# Tuning an antibody against a DUF3343 protein

The starting design is an antibody Fv, a paired heavy and light variable domain, with no settled place on its target: the prediction cannot position it with confidence. That target is a DUF3343 domain-containing protein from Eubacteriales, and the sequence used may be just one domain of it.

Target sequence: MNNKKCYLFFSGYYVVSTASQLLARYQVSNRIVRAPVYLRDSCNFAVLIDAEDEQRSLTLLEKAKIALEKKAYTAKTM

Starting design: VH: QVQLQESGPGLVKPSETLSLTCTVSGGSISSSKYFWTWIRQSPGKGLEWIGHIRHTGSTSYNPSLKSRLTISIDTSKTQFSLKLSSVTAADTAIYYCVRKHPDIGLEIWGQGTMVTVSS VL: DIQMTQSPSSLSASVGDRVTITCQASQDLLLGVNWYQQKPGKAPKLLIYDSSKLQTGVPSRFSGSGSGTDFTFTISSLQPEDIATYFCQHEDGPLLAFGGGTKVEIK

Backbone model:
């Protein structure tokens, strides 16, 4: 029962917030987190989801025309 | 080829618990992709989503049934199940188990099993 | 909660006719709708997903269109084997929900 996580990155904090709210509205558990330094790009914050929800999240973002910059996966939790 | 088959009693007395099992053959239910879904159909109310379970045991339930509803999964037996407590005549329906693909929809349906709630 | 209103509830048409069925949602649907065919005594079968995409193995006479709140399902040339009840379905918001169905008969 291992809950690998996925970080979703966007161009700015407003977009991160919008994406988080969209996913929550459609019952995808998520949190806005400060991204690990080695993963950061345009924004220091990312949306964190369970990896099993990745495809649903990508579909919702695409339909809502919210541009994802990149995604990254966590290792197993410490 | 993946196939789903419902099993369980066809007759349940009022106030008792309706219990159904879906057996999945020709594939595994431990995939993280699918939502293992229960849907029922009655003459008066048409098709009604009951809820689903993921391979992790994570569930989502129709709010109108949530207080009486338990869906569970046994990956070692390739089965998932439905228990609906305190049944009434309103629960008389054909019950389907269904494999849902998140990008497509309700792809693979069992044949359905009729459950009648009657004294 | 998003309500689906499907119309008509039944219709009769001749072989070769164009048949049109509609679904209206109470709010805009982000994800669109799916369409299912159910023949008597059988489980529903997915025909159209994402409002307009044809499921594998489904004849091209079936099609879907629409966005927002208004969705249409069309059989371009009705065949005898198309006698069935047809359902729309959405999963926008917290619930997966179906329209009330449209029974299609041959006159």
């Amino acid at each position: 029962m291992n809950n690998k996580k996925c970080y979703l990155f966007f161009s700015g904090y407003y977009v991160v917030s919008t994406a988080s709210q969209l996913l929550a509205r459609y019952q995808v558990s998520n949190r806005i987190v400060r991204a690990p330094v080695y993963l950061r790009d345009s924004c220091n914050f990312a949306v964190l989801i369970d990896a099993e929800d990745e495809q649903r999240s990508l579909t919702l973002l695409e339909k809502a025309k919210i541009a994802l910059e990149k995604k990254a996966y966590t290792a197993k939790t410490m | 080829q993946v196939q789903l088959q419902e099993s369980g009693p066809g007759l349940v007395k009022p106030s008792e618990t309706l219990s159904l099992t879906c057996t999945v053959s020709g594939g595994s239910i431990s995939s993280s992709k699918y939502f293992w879904t229960w849907i029922r159909q009655s003459p008066g109310k048409g098709l009604e989503w009951i809820g689903h379970i993921r391979h992790t045991g994570s569930t989502s339930y129709n709010p109108s049934l949530k207080s009486r509803l338990t869906i569970s999964i046994d990956t070692s037996k390739t089965q998932f199940s439905l228990k609906l407590s305190s049944v009434t005549a309103a629960d008389t329906a054909i019950y389907y188990c269904v494999r849902k693909h998140p990008d497509i929809g309700l792809e693979i349906w069992g044949q359905g099993t009729m459950v009648t709630v009657s004294s | 909660d998003i309500q689906m209103t499907q119309s008509p509830s039944s219709l009769s048409a001749s072989v070769g006719d164009r048949v049109t069925i509609t679904c209206q949602a109470s709010q805009d649907l982000l994800l669109g709708v799916n369409w299912y065919q159910q023949k008597p005594g059988k489980a529903p079968k997915l025909l159209i997903y994402d409002s307009s995409k044809l499921q594998t193995g489904v004849p091209s006479r079936f099609s879907g269109s629409g966005s927002g709140t208004d969705f249409t399902f069309t059989i371009s040339s009705l065949q005898p084997e198309d006698i069935a009840t047809y359902f729309c379905q959405h999963e926008d918001g917290p619930l997966l929900a179906f329209g009330g169905g449209t029974k299609v008969e041959i006159k």

Every structure here is computed, and each substitution's effect is inferred from the predicted interface, not measured. Each candidate is compared with the parent, the best design up to that point. Antibody residues carry H: or L: for the heavy or light chain and are numbered sequentially along each, without a standard antibody scheme. Residues with no prefix belong to the target.

## 1. What does a tyrosine do at L:Leu30?

L:L30Y ranks lower than the starting design. It replaces a leucine in CDR-L1 with a larger aromatic side chain that can also form a hydrogen bond. Neither version has a reliable pose, so there are no trustworthy contacts to explain the drop.

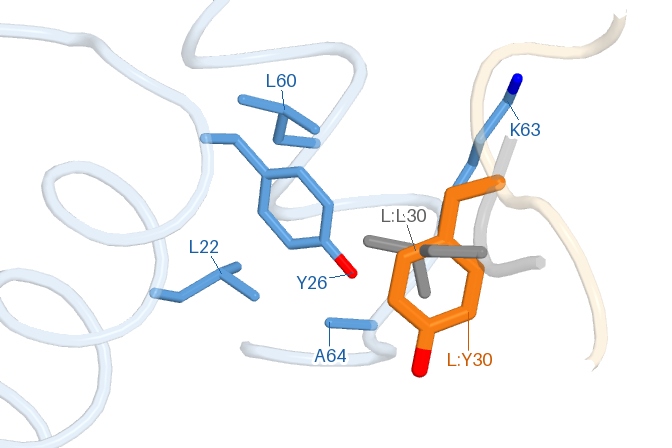
L:L30Y near target Leu22, Tyr26, Leu60, Lys63 and Ala64, with the old side chain in gray, the new one in orange and the target's residues in blue. These views use one predicted model apiece and draw its polar contacts as dashes; the discussion ignores those that don't recur across predictions.

## 2. How does the design fare with tyrosine for H:Arg54?

H:R54Y is predicted to be deleterious. CDR-H2 gives up a flexible, positively charged side chain for a neutral ring, but the antibody's placement remains uncertain and the cause cannot be read from the structure.

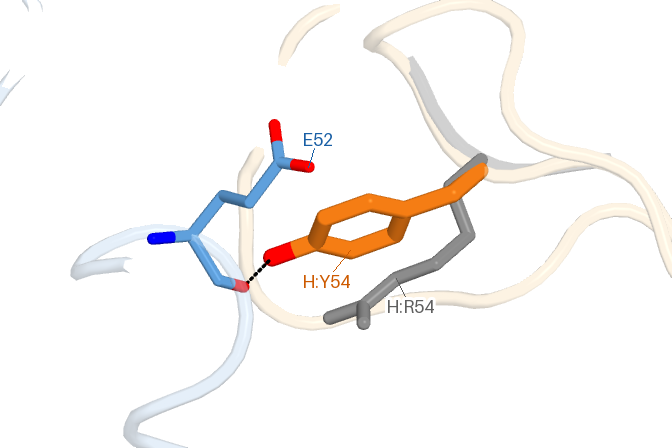
H:R54Y near target Glu52, with the old binder laid onto the new pose.

## 3. What happens if L:Leu30 loses its side chain?

The L:L30G candidate ranks lower. Glycine removes hydrophobic surface and generally loosens a loop. Either could matter, but without a dependable pose we know only that both a larger and a smaller residue fall behind leucine.

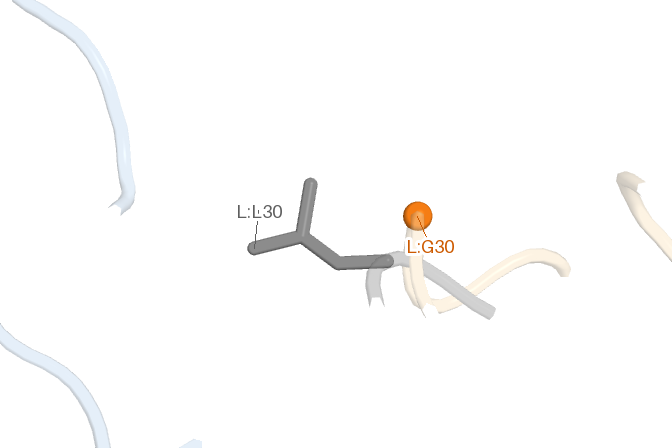
L:L30G, with the old binder laid onto the new pose and no target residue close enough to draw.

## 4. How does a negative charge at H:Phe35 play out?

H:F35E also ranks below the parent. It turns an aromatic residue in CDR-H1 into an acid, which is generally costly to bury. The complex is still unsettled, so no particular contact can be blamed, and the starting design remains the parent.

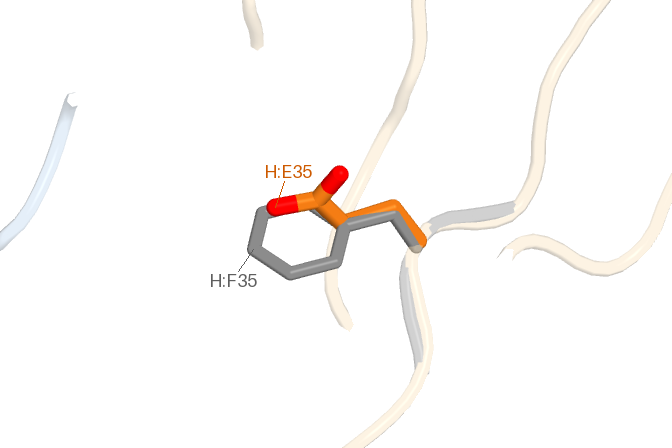
H:F35E, with the old binder superimposed on the new pose and no target residue within drawing range.

## 5. What follows from tryptophan at H:Pro102?

H:P102W ranks far higher and becomes the parent. Where the proline version had no reliable placement, H:Trp102 in CDR-H3 now rests against Gln55, Arg56 and Thr59, on a helical stretch of the target.

Tryptophan offers a broad, flat ring that suits the carbon-rich stems of polar side chains such as glutamine and arginine. It plausibly gives the antibody an anchor, although removing proline's restraint on the backbone may contribute too.

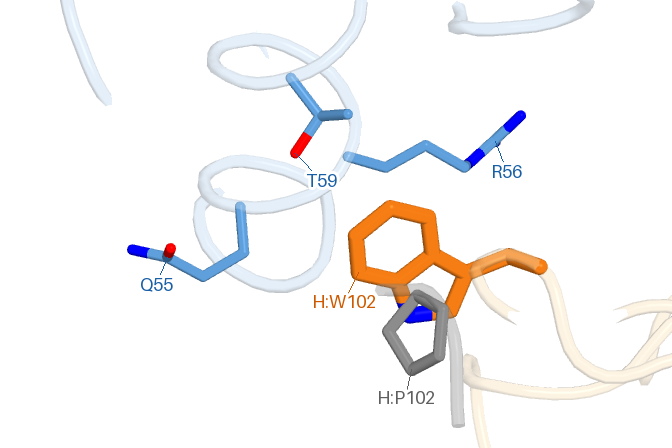
H:P102W with target Gln55, Arg56 and Thr59.

## 6. What changes with arginine at H:Ser60?

H:S60R is predicted to be beneficial and is carried forward. The serine, in CDR-H2, forms a hydrogen bond with Gln27, a loop residue of the target. Arginine lies along Gln27 instead and reaches on to hydrogen bond with the backbone of Ala24 and Arg25.

Backbone carbonyls near the end of a helix are good partners for arginine's long, positive side chain, which may explain the gain. The surroundings shift as well: H:Ser58 picks up hydrogen bonds to Gln27 through both backbone and side chain, while L:Pro94 loses its packing against that residue.

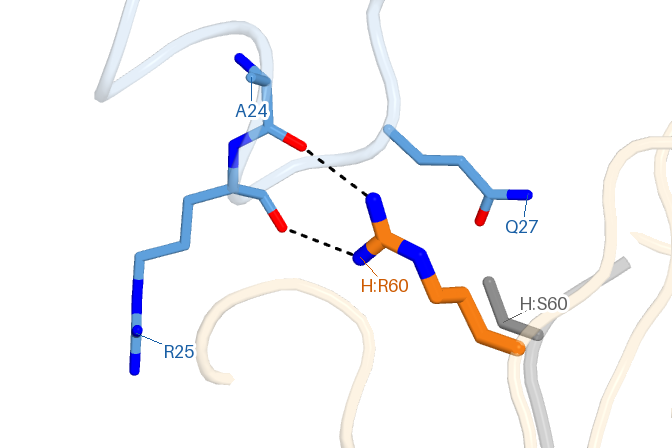
H:S60R alongside target Ala24, Arg25 and Gln27.

## 7. What comes of reversing the charge at L:Asp92?

With L:D92K, the candidate ranks lower. The parent's aspartate, in CDR-L3, forms a salt bridge with Arg25. Lysine cannot pair with another positive residue and only grazes Tyr26. The likely cost is a complementary charge pair lost with almost nothing in return.

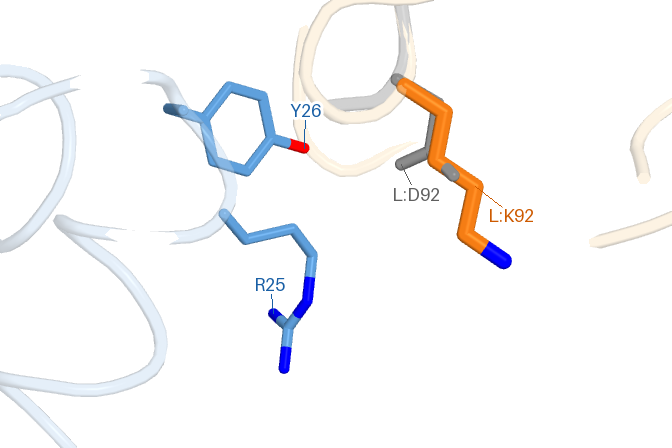
L:D92K with target Arg25 and Tyr26.

## 8. How does glutamine compare with L:Leu30?

L:L30Q is predicted to be strongly deleterious. In the parent, the leucine nestles against Tyr26, Lys63 and Ala64. Glutamine makes only glancing contact with these three and Leu22.

An aromatic ring, a lysine's hydrocarbon stem and an alanine methyl make a largely nonpolar patch, and a polar amide is probably a poor match for it. Tyrosine and glycine also ranked lower here, though before there was a settled pose. Together the results suggest that both leucine's size and its greasiness matter.

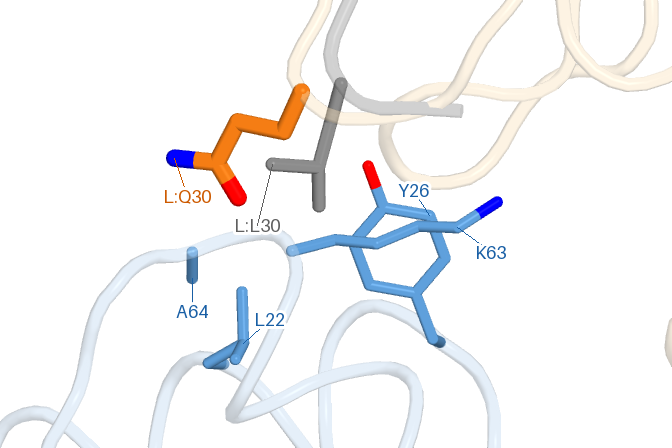
L:L30Q among target Leu22, Tyr26, Lys63 and Ala64.

## 9. What is the effect of aspartate at L:Gly93?

L:G93D ranks lower than the parent. The glycine in CDR-L3 uses its backbone to hydrogen bond with Tyr26. With aspartate, that backbone bond goes to Arg25 instead, and the residue packs against both Arg25 and Tyr26 and forms a salt bridge with Arg25.

That sounds like a richer interface, but neighboring L:Asp92 loses its own salt bridge to the same arginine. The new acid appears to displace an existing partner, and the loop may also miss glycine's conformational freedom.

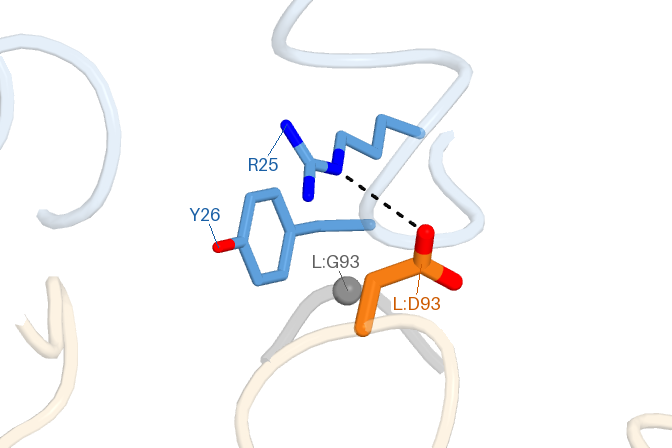
L:G93D beside target Arg25 and Tyr26.

## 10. Does histidine at H:Ser32 make a difference?

H:S32H is predicted to be neutral, and the parent stays. In CDR-H1, serine and histidine each sit against Glu52 and hydrogen bond to its backbone. The position evidently has room for a ring, but the extra atoms find no new partner.

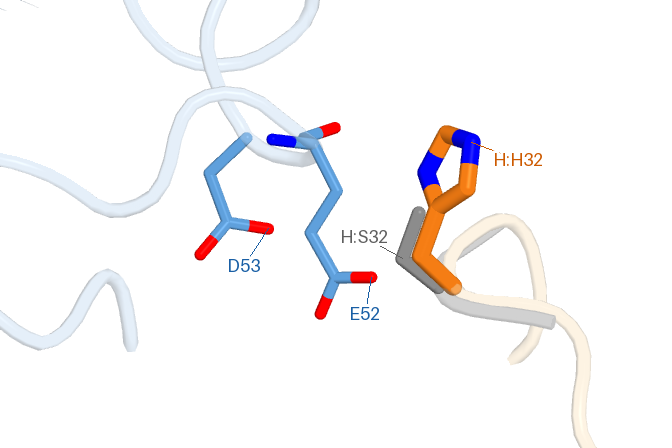
H:S32H near target Glu52 and Asp53.

## 11. What does phenylalanine bring in place of L:Leu31?

The L:L31F candidate ranks lower. This CDR-L1 leucine packs against Tyr26 and Lys63, and phenylalanine keeps both contacts while adding Leu60. The contacts alone do not explain the decline. A rigid ring may simply fit less comfortably than leucine does.

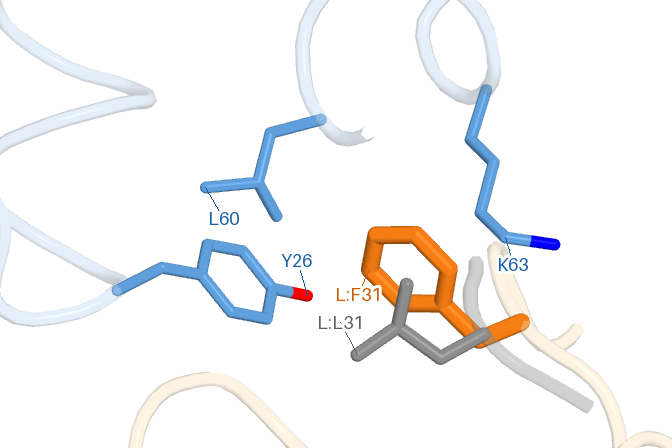
L:L31F with target Tyr26, Leu60 and Lys63.

## 12. And threonine at H:Ser32?

H:S32T ranks far lower. Locally little changes, since threonine keeps the packing against Glu52 and the hydrogen bond to its backbone. The losses lie in CDR-H2, where H:His55 gives up its hydrogen bond to Glu52 and H:Arg60 its bond to the Ala24 backbone.

Size alone is an unlikely cause, because the larger histidine is tolerated. Threonine, unlike serine or histidine, branches right next to the backbone, and that may nudge the loop enough to misalign contacts elsewhere.

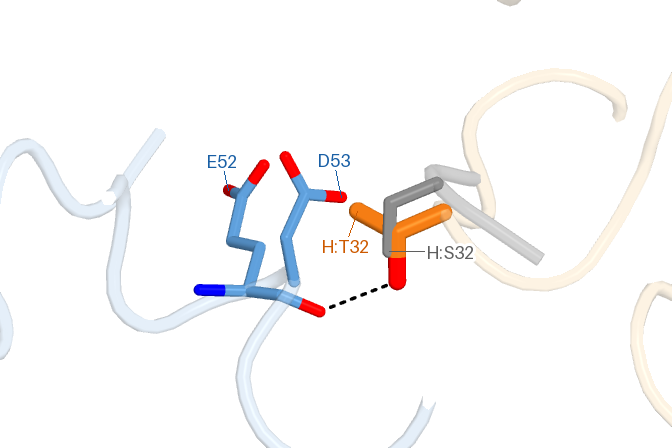
H:S32T near target Glu52 and Asp53.

## 13. How does tyrosine perform at H:Ser58?

H:S58Y is predicted to be highly deleterious. The CDR-H2 serine holds Gln27 with hydrogen bonds from both its backbone and its side chain, whereas tyrosine merely leans on it. Both residues carry a hydroxyl, but tyrosine's sits at the far end of a ring. Gln27 seems to need a compact partner that lets the loop approach closely.

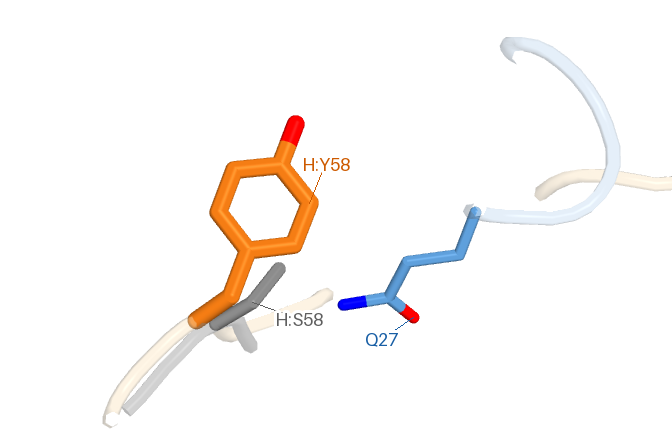
H:S58Y with target Gln27.

## 14. What does tyrosine at H:Arg54 do in the current parent?

This time H:R54Y ranks higher, and it joins H:P102W and H:S60R in the parent. The arginine packs against Gln27 and forms a salt bridge with Asp53, but it also sits close to the positively charged Arg56. Tyrosine gives up that packing and the salt bridge, and forms a hydrogen bond to Asp53.

A neutral donor can satisfy the aspartate without repelling Arg56, which is the likely advantage. The same substitution ranked lower in the starting design, presumably because this benefit depends on the loop already being seated opposite those two residues.

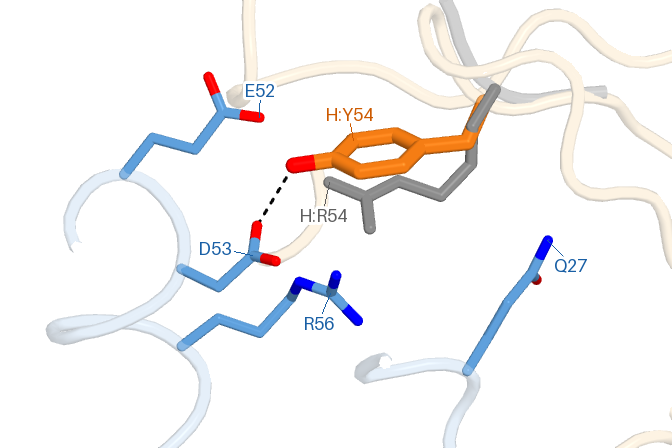
H:R54Y among target Gln27, Glu52, Asp53 and Arg56.

## 15. How does phenylalanine at L:Leu31 fare alongside H:Tyr54?

L:L31F again ranks lower, so the leucine stays. As before, phenylalanine adds Leu60 to the existing contacts with Tyr26 and Lys63, and nothing in those contacts accounts for the loss. The same result in two parents suggests a local preference for leucine.

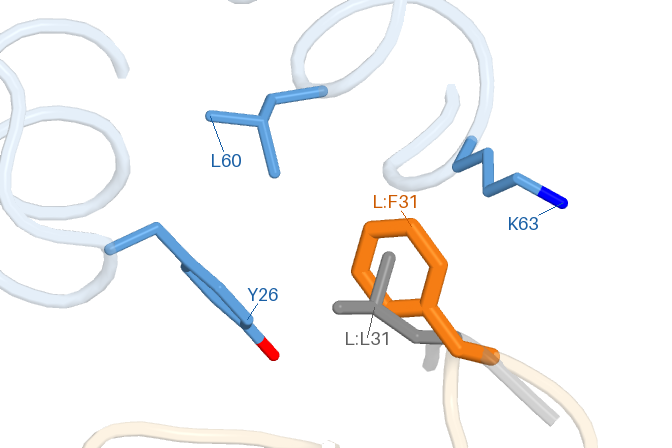
L:L31F in the H:Tyr54 parent, with target Tyr26, Leu60 and Lys63.

## The resulting design

The best design overall is candidate 14, carrying H:P102W, H:S60R and H:R54Y with an unchanged light chain. It ranks far higher than the starting design and has a confidently predicted interface, though whether it really binds is unknown.

Final design: VH: QVQLQESGPGLVKPSETLSLTCTVSGGSISSSKYFWTWIRQSPGKGLEWIGHIYHTGSTRYNPSLKSRLTISIDTSKTQFSLKLSSVTAADTAIYYCVRKHWDIGLEIWGQGTMVTVSS VL: DIQMTQSPSSLSASVGDRVTITCQASQDLLLGVNWYQQKPGKAPKLLIYDSSKLQTGVPSRFSGSGSGTDFTFTISSLQPEDIATYFCQHEDGPLLAFGGGTKVEIK

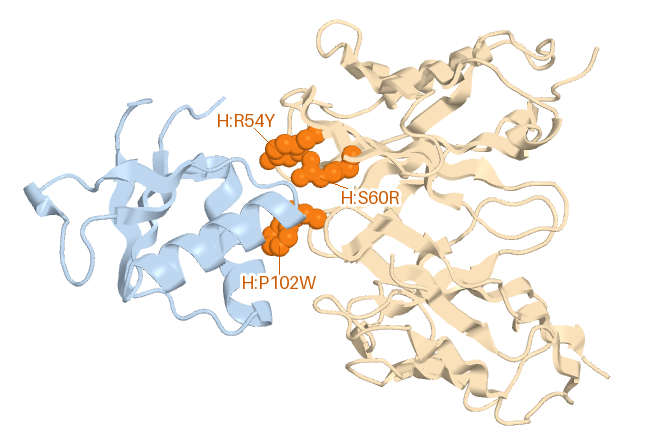
The whole final complex, with the target in pale blue, the binder in pale orange and the side chains that differ from the start as orange spheres.

## What this target wants from a binder

The predictions favor a binder that spans two helical stretches of the target and the loop residue Gln27. A broad aromatic side chain against Gln55, Arg56 and Thr59, supplied here by H:Trp102, is the change that first gives a settled pose. Nearby, H:Phe35 lies against Gln27 and Arg56.

Around Gln27, the predictions favor precise hydrogen bonding from a small H:Ser58, joined by H:His52, while the long H:Arg60 reaches the Ala24 backbone. Asp53 is better served by neutral H:Tyr54 than by an arginine close to Arg56. Glu52 takes a hydrogen bond from H:His55 and packs against H:Ser32, where histidine does about as well.

On the light chain, L:Leu30 and L:Leu31 suit the nonpolar surface around Tyr26 and Lys63. Acids meet the target's positive charges, L:Asp92 pairing with Arg25 and L:Asp50 with Lys63, although the latter was never varied.

The predictions disfavor a polar amide at L:30, phenylalanine at L:31, a positive charge at L:92, a competing acid at L:93, branching next to the backbone at H:32 and a bulky ring at H:58. Added contacts are no guarantee of a higher rank, especially when they displace an existing pairing.